# Reshaping a minibinder's interface with ImmA

The target was the metallopeptidase ImmA from Clostridia.

Target sequence: MNRRIKRIIAYYKRKLGTNDPLKIAQYLKIQVYFCPLGNIAGNYVYIRRVKWIFVNSDIEDDVFRQIVLAHELGHAILHPKENCAFMAHQTLLLTSRIERQANMFAAHLLISDDLLRNFSDFTHSQFCDCTGYPEELLNLRLIEQ

Starting binder sequence: SRQEKLKKEKDEFLKLADKALDEMEKYLKSKDYKNYDKYLKDFEYYFDKAWYLHKKIEEPDTSLLAKVLIKYGDITSAYKNQ

The two are predicted to dock like this:
């Protein structure tokens, strides 16, 4: 799985010059909406051959909002025809296989090799304080599979 | 205005789609899959109408659309897992 995720991310970085999940979603013609969702962080829905990503606009933390978008993009790319239960203020803890794979996608997309290299002298805590990423996301990025 | 008429019609179709989802969820709980499938066809019809109109609206509201589609995703996911 990690090799597949790495190949996909390398493809979009080469093709689009970016790891920005919004730009990747736009290239893939995914309908991305930021709107109030109450206690739901985000969701991916596939219906009538259209991919939809919803991200809760009430999320105050820009970094967490990006993580949610990257997670839902992971579903759109890795599990395109699977309608998944909504992401309700969940941590990045491993739950289902599909959710774990979406979290792994988000970790590899957002925490690039270049980013890790730029912070190679930092502890995990220092990295997370500087970037705003939770340690769970960094831990997922660093798992060798 | 024409835009206000489109917005009103889209919301009416989304409300009908949401009502179809209520029926789908009801029949899913009672394991009446024949009626579940019937109201799924109704949902798809009303959603297609709403989406067609949505694409013609300048700066369309997405709140009701999101609620309807997230509910659809939850119900269809639950159906698949039965």
């Amino acid at each position: 799985m990690n090799r597949r995720i790495k190949r996909i991310i390398a493809y979009y970085k080469r093709k689009l010059g970016t790891n920005d999940p919004l730009k990747i979603a736009q290239y893939l013609k995914i309908q991305v909406y930021f709107c109030p969702l109450g206690n739901i962080a985000g969701n991916y829905v596939y219906i009538r051959r259209v991919k939809w990503i919803f991200v809760n606009s009430d999320i105050e933390d820009d970094v967490f909002r990006q993580i949610v978008l990257a997670h839902e993009l992971g579903h759109a790319i890795l599990h395109p025809k699977e309608n998944c239960a909504f992401m309700a203020h969940q941590t990045l803890l491993l739950t289902s296989r599909i959710e774990r794979q979406a979290n792994m996608f988000a970790a590899h997309l957002l925490i690039s090799d270049d980013l890790l290299r730029n912070f190679s002298d930092f502890t995990h805590s220092q990295f997370c304080d500087c970037t705003g990423y939770p340690e769970e996301l960094l831990n997922l990025r660093l798992i060798e599979q | 205005s024409r835009q206000e008429k489109l917005k009103k019609e889209k919301d009416e179709f989304l409300k009908l789609a949401d009502k179809a989802l209520d029926e789908m969820e009801k029949y899913l709980k009672s394991k009446d899959y024949k009626n579940y499938d019937k109201y799924l066809k109704d949902f798809e019809y009303y959603f297609d109408k709403a989406w067609y109109l949505h694409k013609k609206i300048e700066e369309p509201d997405t709140s009701l659309l999101a609620k309807v589609l997230i509910k659809y995703g939850d119900i269809t996911s639950a159906y698949k897992n039965q």

All structures and outcomes here were computed, and none of the judgments of interface quality was checked by experiment.

## Around the target's Arg48 and Tyr33

Step 1 combined E44Q and I70M. The binder's Glu44, on helix 2, had rested against the target's Arg48 in a salt bridge, while Ile70, on helix 3, had touched the target's Leu37, Asn43 and Phe54. Predicted affinity decreased sharply, so the starting design remained the current lead. Gln44 stayed against Arg48 without the charge pairing, and Met70 exchanged the target's Phe54 for Ile40. Either mutation could have been responsible.

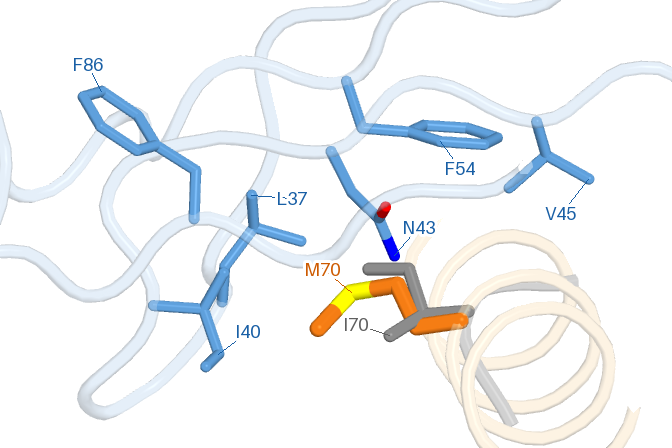
I70M near the target's Leu37, Ile40, Asn43 and Phe54, with the old side chain gray, the new one orange and target residues blue. These views use one predicted model apiece and draw its polar contacts as dashes; the text goes by what most predictions agree on, which may be fewer bonds.

Step 2 made H54F on helix 2, where the histidine had hydrogen-bonded to the target's Tyr33. The variant outperformed the start in silico and became the current lead. The binder's Phe54 now lay against Tyr33, although its Leu65 lost touch with that ring. Aromatic packing probably suited this spot better than the polar contact had.

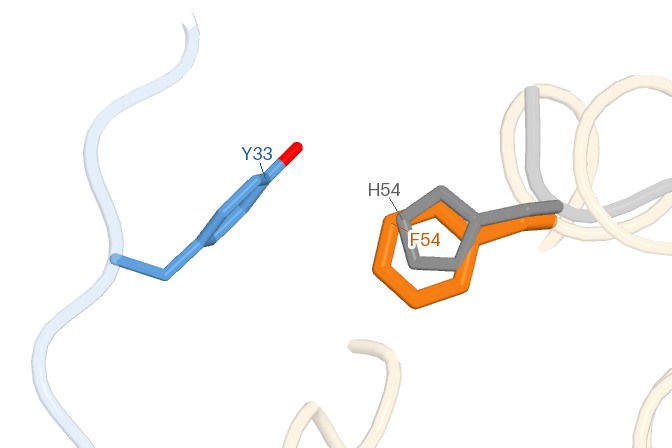
H54F beside the target's Tyr33.

Step 3 paired D48Y with F54L. The binder's Asp48, on helix 2, had formed a salt bridge with the target's Arg48, and its Phe54 had covered the target's Tyr33. This design badly underperformed the current lead in silico and was dropped. Tyr48 leaned on Arg48 and hydrogen-bonded to the backbone of the target's Ile47, but Leu54 found no stable partner, and the binder's Glu44 also lost its salt bridge. Lost charge pairing and lost ring packing were both plausible causes.

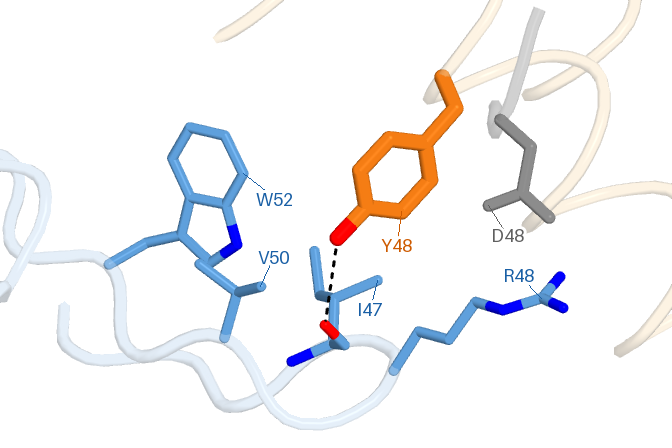
D48Y with the target's Ile47, Arg48 and Trp52.

Step 4 reversed a charge with E44K, replacing the glutamate paired with the target's Arg48. Predicted affinity hardly moved, and the current lead stayed. Lys44 still lay along Arg48, suggesting that side-chain packing mattered more at this position than the salt bridge did.

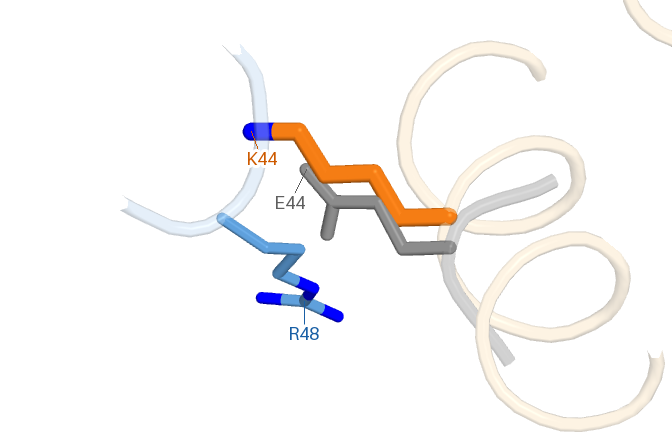
E44K next to the target's Arg48.

## The strand surface around the target's Ile47

In step 5, I70A shortened a binder side chain that had been in contact with the target's Leu37 and Asn43. Predicted affinity decreased, and the mutation was discarded. Ala70 only grazed the target's Asn43 and Val45, so a methyl group was probably too small to fill this space.

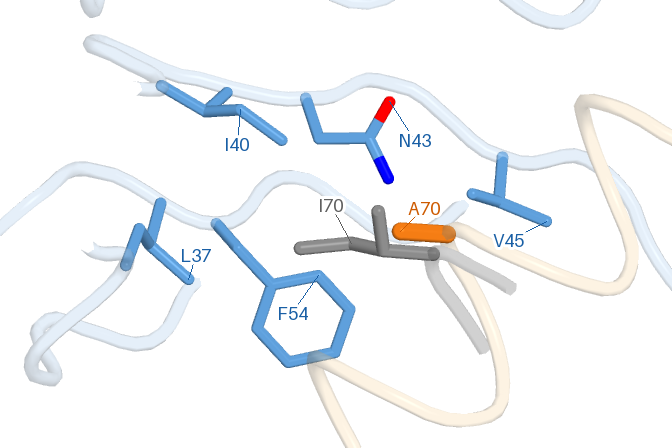
I70A among the target's Leu37, Asn43, Val45 and Phe54.

Step 6 introduced Y72R on helix 3, where the tyrosine had covered the target's Val45 and Ile47. The variant underperformed in silico, leaving the current lead in place. Arg72 reached Ile47 but not Val45, and the binder's Phe47 shifted from the target's Ile47 to Arg48. A flexible, charged chain seemed a poor substitute for a broad ring on this hydrophobic patch.

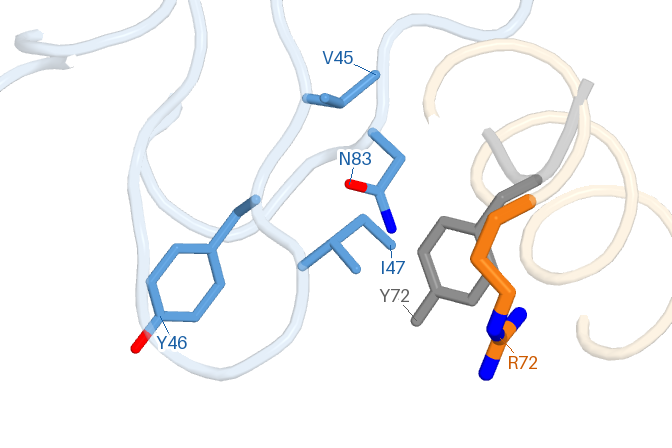
Y72R near the target's Val45 and Ile47.

Step 7, F43Y, added a hydroxyl to a helix 2 ring that had rested on the target's Ile47. Predicted affinity fell steeply, and Phe43 was retained. The variant could not be placed reliably on the target, so no contacts were available to explain the result. The hydroxyl may have lacked room or a hydrogen-bonding partner.

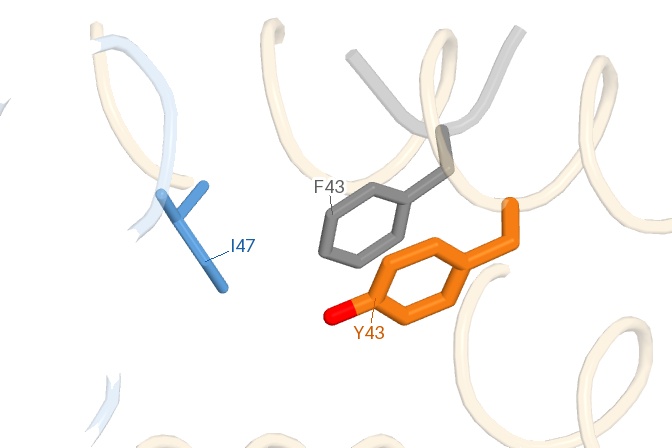
F43Y beside the target's Ile47.

Step 8 tested D48M alone, replacing the aspartate that had touched and charge-paired with the target's Arg48. It underperformed the current lead by a wide margin in silico and was rejected. Met48 still touched Arg48 but could form no salt bridge. Nearby packing also shifted, with the binder's Leu65 leaving the target's Trp52 and its Leu69 leaving the target's Ile47. Together with step 3, this suggested that binder position 48 needed its negative charge.

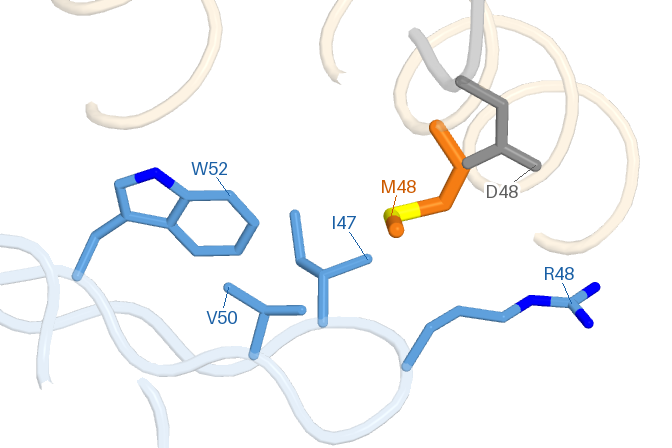
D48M with the target's Ile47, Arg48 and Trp52.

In step 9, Y72V put a small hydrophobic residue in place of the ring spanning the target's Val45 and Ile47. Predicted affinity decreased, so the tyrosine stayed. Val72 touched only Ile47, and the binder's Phe43 and Phe47 both lost hold of that target residue. The tyrosine's size probably helped organize the surrounding aromatic cluster.

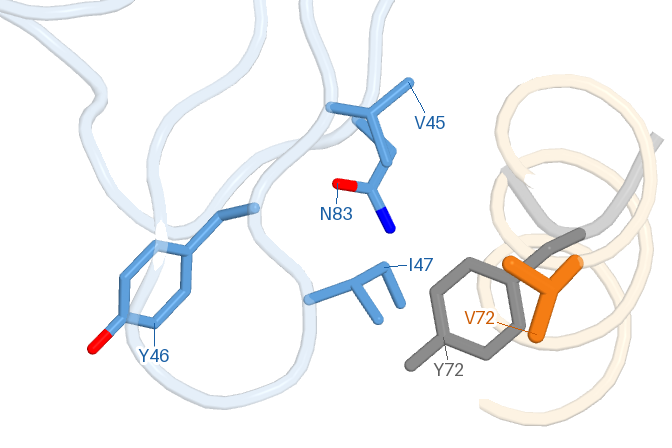
Y72V near the target's Val45 and Ile47.

Step 10 brought together E44Y and S63T. The binder's Glu44 had been paired with the target's Arg48, while Ser63, on helix 3, had merely brushed the target's Cys35 and Pro36. Predicted affinity increased, and both mutations entered the current lead. Tyr44 lay across the target's Ile47 as well as Arg48, Thr63 remained as peripheral as the serine, and the binder's Phe47 left the target's Trp52. The tyrosine's broader packing was a plausible explanation, though this step could not separate the two mutations.

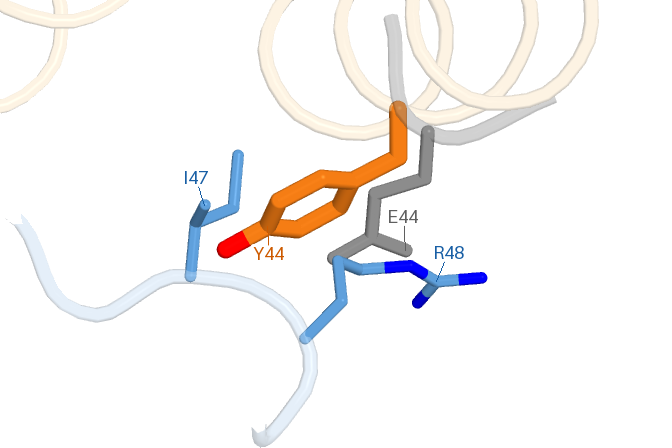
E44Y with the target's Ile47 and Arg48.

## The target's Asn83 loop and the neighboring strands

Step 11 combined F54W and D74E. The binder's Phe54 had sat against the target's Tyr33, whereas Asp74, on helix 3, had no consistent partner in the current lead. The variant performed about equally in silico, and neither mutation was kept. Trp54 preserved the Tyr33 contact, and Glu74 only skimmed the target's Phe86. Elsewhere, the binder's Ile70 gained packing while its Trp51 left the target's Gln31. The larger ring appeared to be tolerated, although opposing effects could have cancelled.

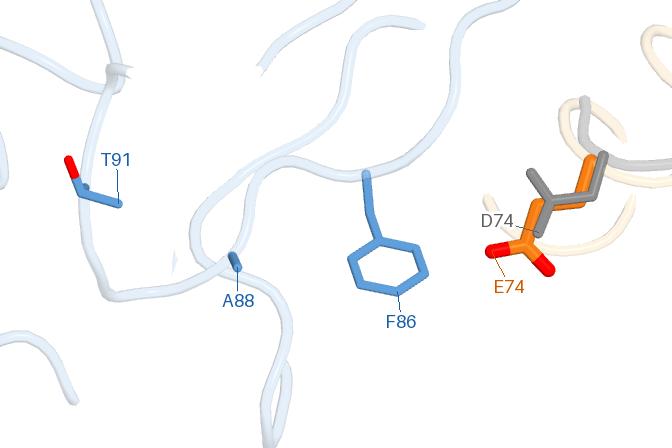
D74E near the target's Phe86, Ala88 and Thr91.

Step 12 made S77N on helix 3, where the serine had touched the target's Ala85. Predicted affinity was essentially unchanged, and the current lead stood. Asn77 made only glancing contact with the target's Asn83, which suggested that little depended on the Ala85 contact.

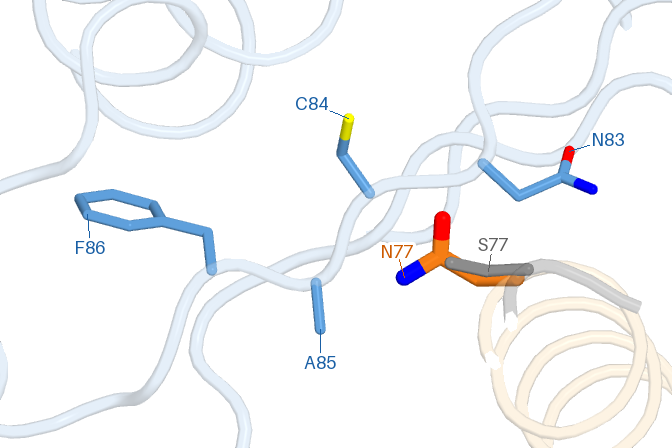
S77N beside the target's Asn83, Cys84 and Ala85.

Step 13 revisited Y72V, now with Tyr44 in the binder, again removing the ring that covered the target's Val45 and Ile47. The variant underperformed in silico and was set aside. As before, Val72 missed Val45, and the binder's Phe43 and Phe47 came off the target's Ile47. Tyr44 apparently could not stand in for Tyr72.

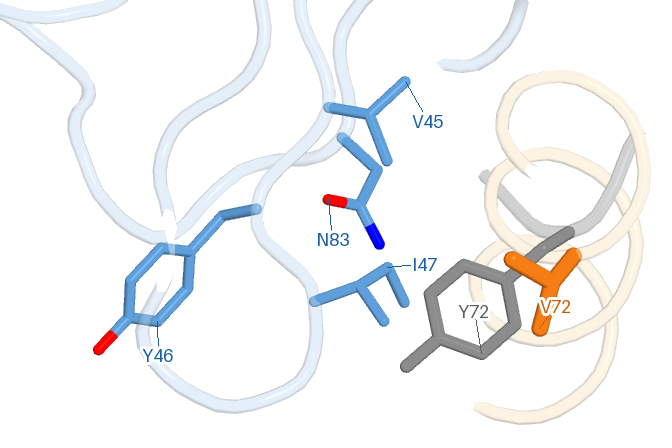
Y72V in the Tyr44 background, near the target's Val45 and Ile47.

Step 14, S77L, placed a hydrophobic side chain where the serine had met the target's Ala85. In silico it roughly matched the current lead, which was retained. Leu77 nestled against the target's Cys84 and Ala85, yet the extra packing brought no clear predicted benefit. With asparagine also tolerated, this position looked permissive.

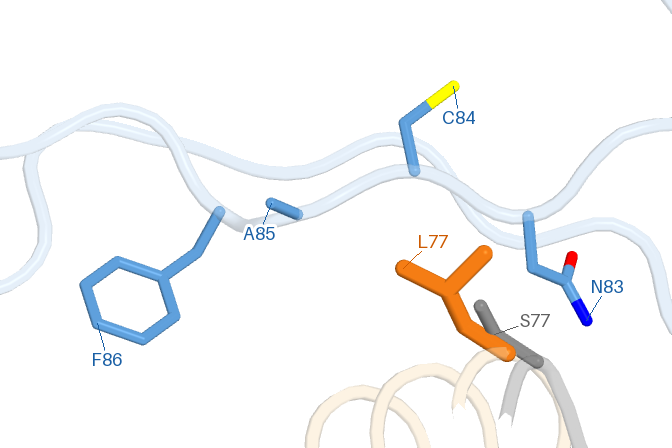
S77L beside the target's Cys84 and Ala85.

Step 15 joined A66D and S77Q on helix 3. The binder's Ala66 had rested on the target's Phe54, and its Ser77 on the target's Ala85. Predicted affinity dropped substantially, and the pair was discarded. No trustworthy binding arrangement emerged. Since position 77 had accepted other residues, the likelier cause was Asp66, which would press a charge against an aromatic surface, but it was not tested alone.

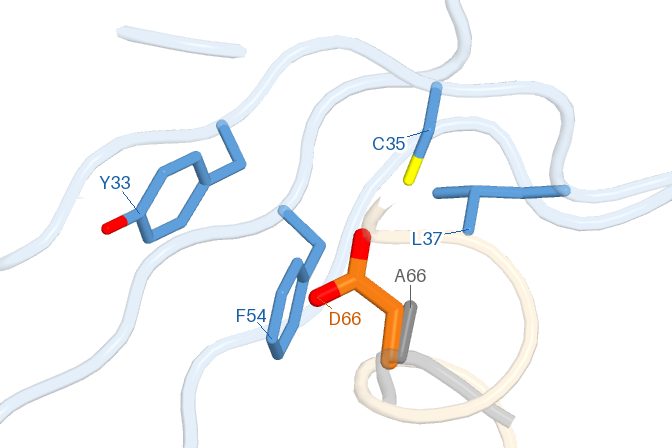
A66D laid onto the earlier design's pose, near the target's Tyr33, Cys35, Leu37 and Phe54.

Step 16 introduced T76D on helix 3, where the threonine had been only lightly in touch with the target's Asn83. This design outperformed the current lead in silico and replaced it. Asp76 hydrogen-bonded to Asn83, and the binder's Asp74 gained a hydrogen bond to the backbone of the target's Phe86. The binder's Phe47 and Ile70 also settled onto the target's Trp52 and Phe54, respectively. A carboxylate is a good hydrogen-bond acceptor, and it may have steadied this end of the helix against the loop.

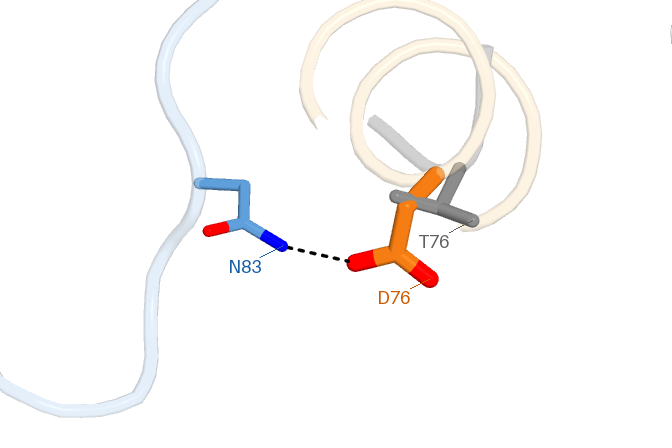
T76D beside the target's Asn83.

## Helix 2 beside the target's Ile47 and Arg48

In step 17, F43I exchanged the binder ring resting on the target's Ile47 for a branched aliphatic chain. Predicted affinity decreased greatly, so Phe43 stayed. Ile43 made no lasting contact, and the binder's Asp74 and Ser77 lost their hydrogen bonds to the backbone of the target's Asn83 loop. Given the earlier result with tyrosine, this site seemed to need both the shape and the nonpolar character of phenylalanine.

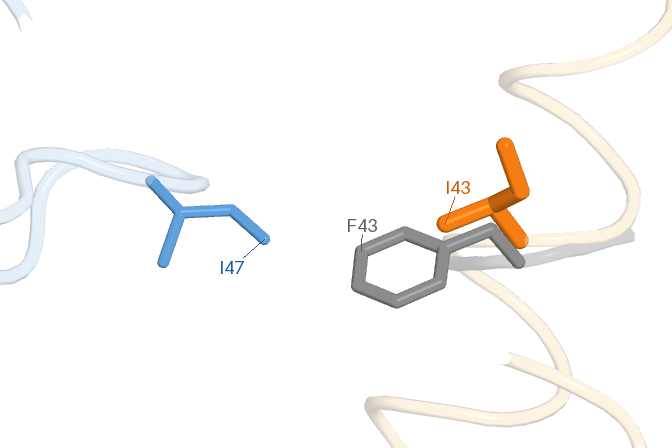
F43I beside the target's Ile47.

Step 18 made Y44D, replacing the tyrosine that lay across the target's Ile47 and Arg48. The variant underperformed the current lead in silico and was not adopted. Asp44 formed a salt bridge with Arg48 but did not reach Ile47, and the binder's Tyr72 lost the target's Val45. Broad packing appeared to be worth more here than charge pairing, in line with steps 4 and 10.

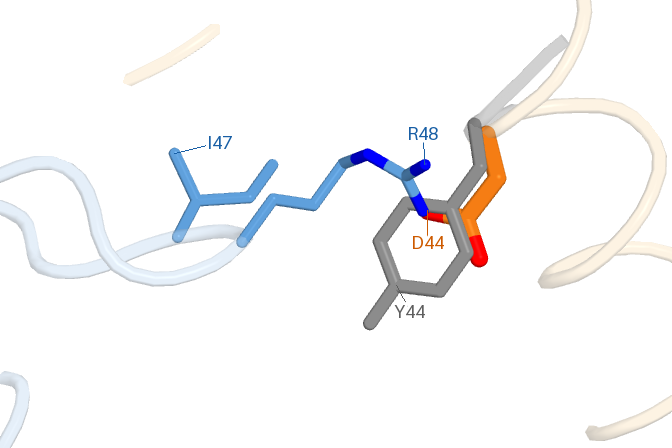
Y44D with the target's Ile47 and Arg48.

## The interface as a whole

The best design came from step 16 and carried E44Y, H54F, S63T and T76D. It far outperformed the starting binder in silico, with a confidently predicted interface.

Final binder sequence: SRQEKLKKEKDEFLKLADKALDEMEKYLKSKDYKNYDKYLKDFYYYFDKAWYLFKKIEEPDTTLLAKVLIKYGDIDSAYKNQ

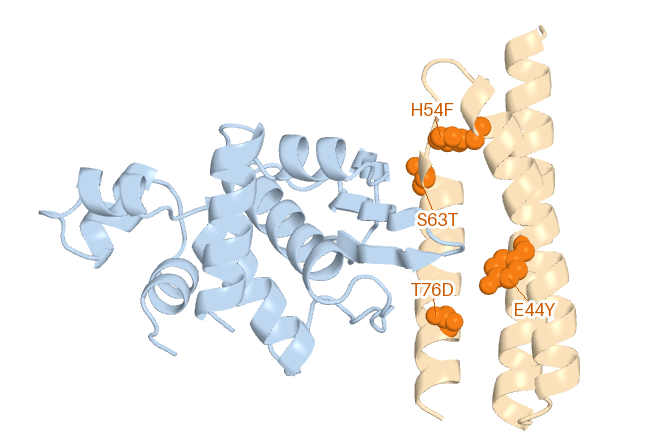
The whole final complex, with the target pale blue, the binder pale orange and the side chains that differ from the start shown as orange spheres.

The predictions favored a hydrophobic, largely aromatic face over the target's strands. The binder's Phe43, Tyr44, Phe47, Leu69 and Tyr72 gathered around the target's Ile47, and its Trp51 and Leu65 met the target's Trp52, though positions 47, 51, 65 and 69 were never varied. Among the residues tried, the preferred choices were phenylalanine at binder position 43, tyrosine at 44 and 72, an aromatic ring at 54 against the target's Tyr33, and isoleucine at 70.

The favored polar contacts came from the binder's Asp48, paired with the target's Arg48, and its Asp76, hydrogen-bonded to the target's Asn83. Binder position 77 accepted varied side chains. The predictions argued against replacing Phe43, removing the charge at 48, shrinking 70, giving up the ring at 72 and, less certainly, putting a charge at 66, where a small alanine sat against the target's Phe54.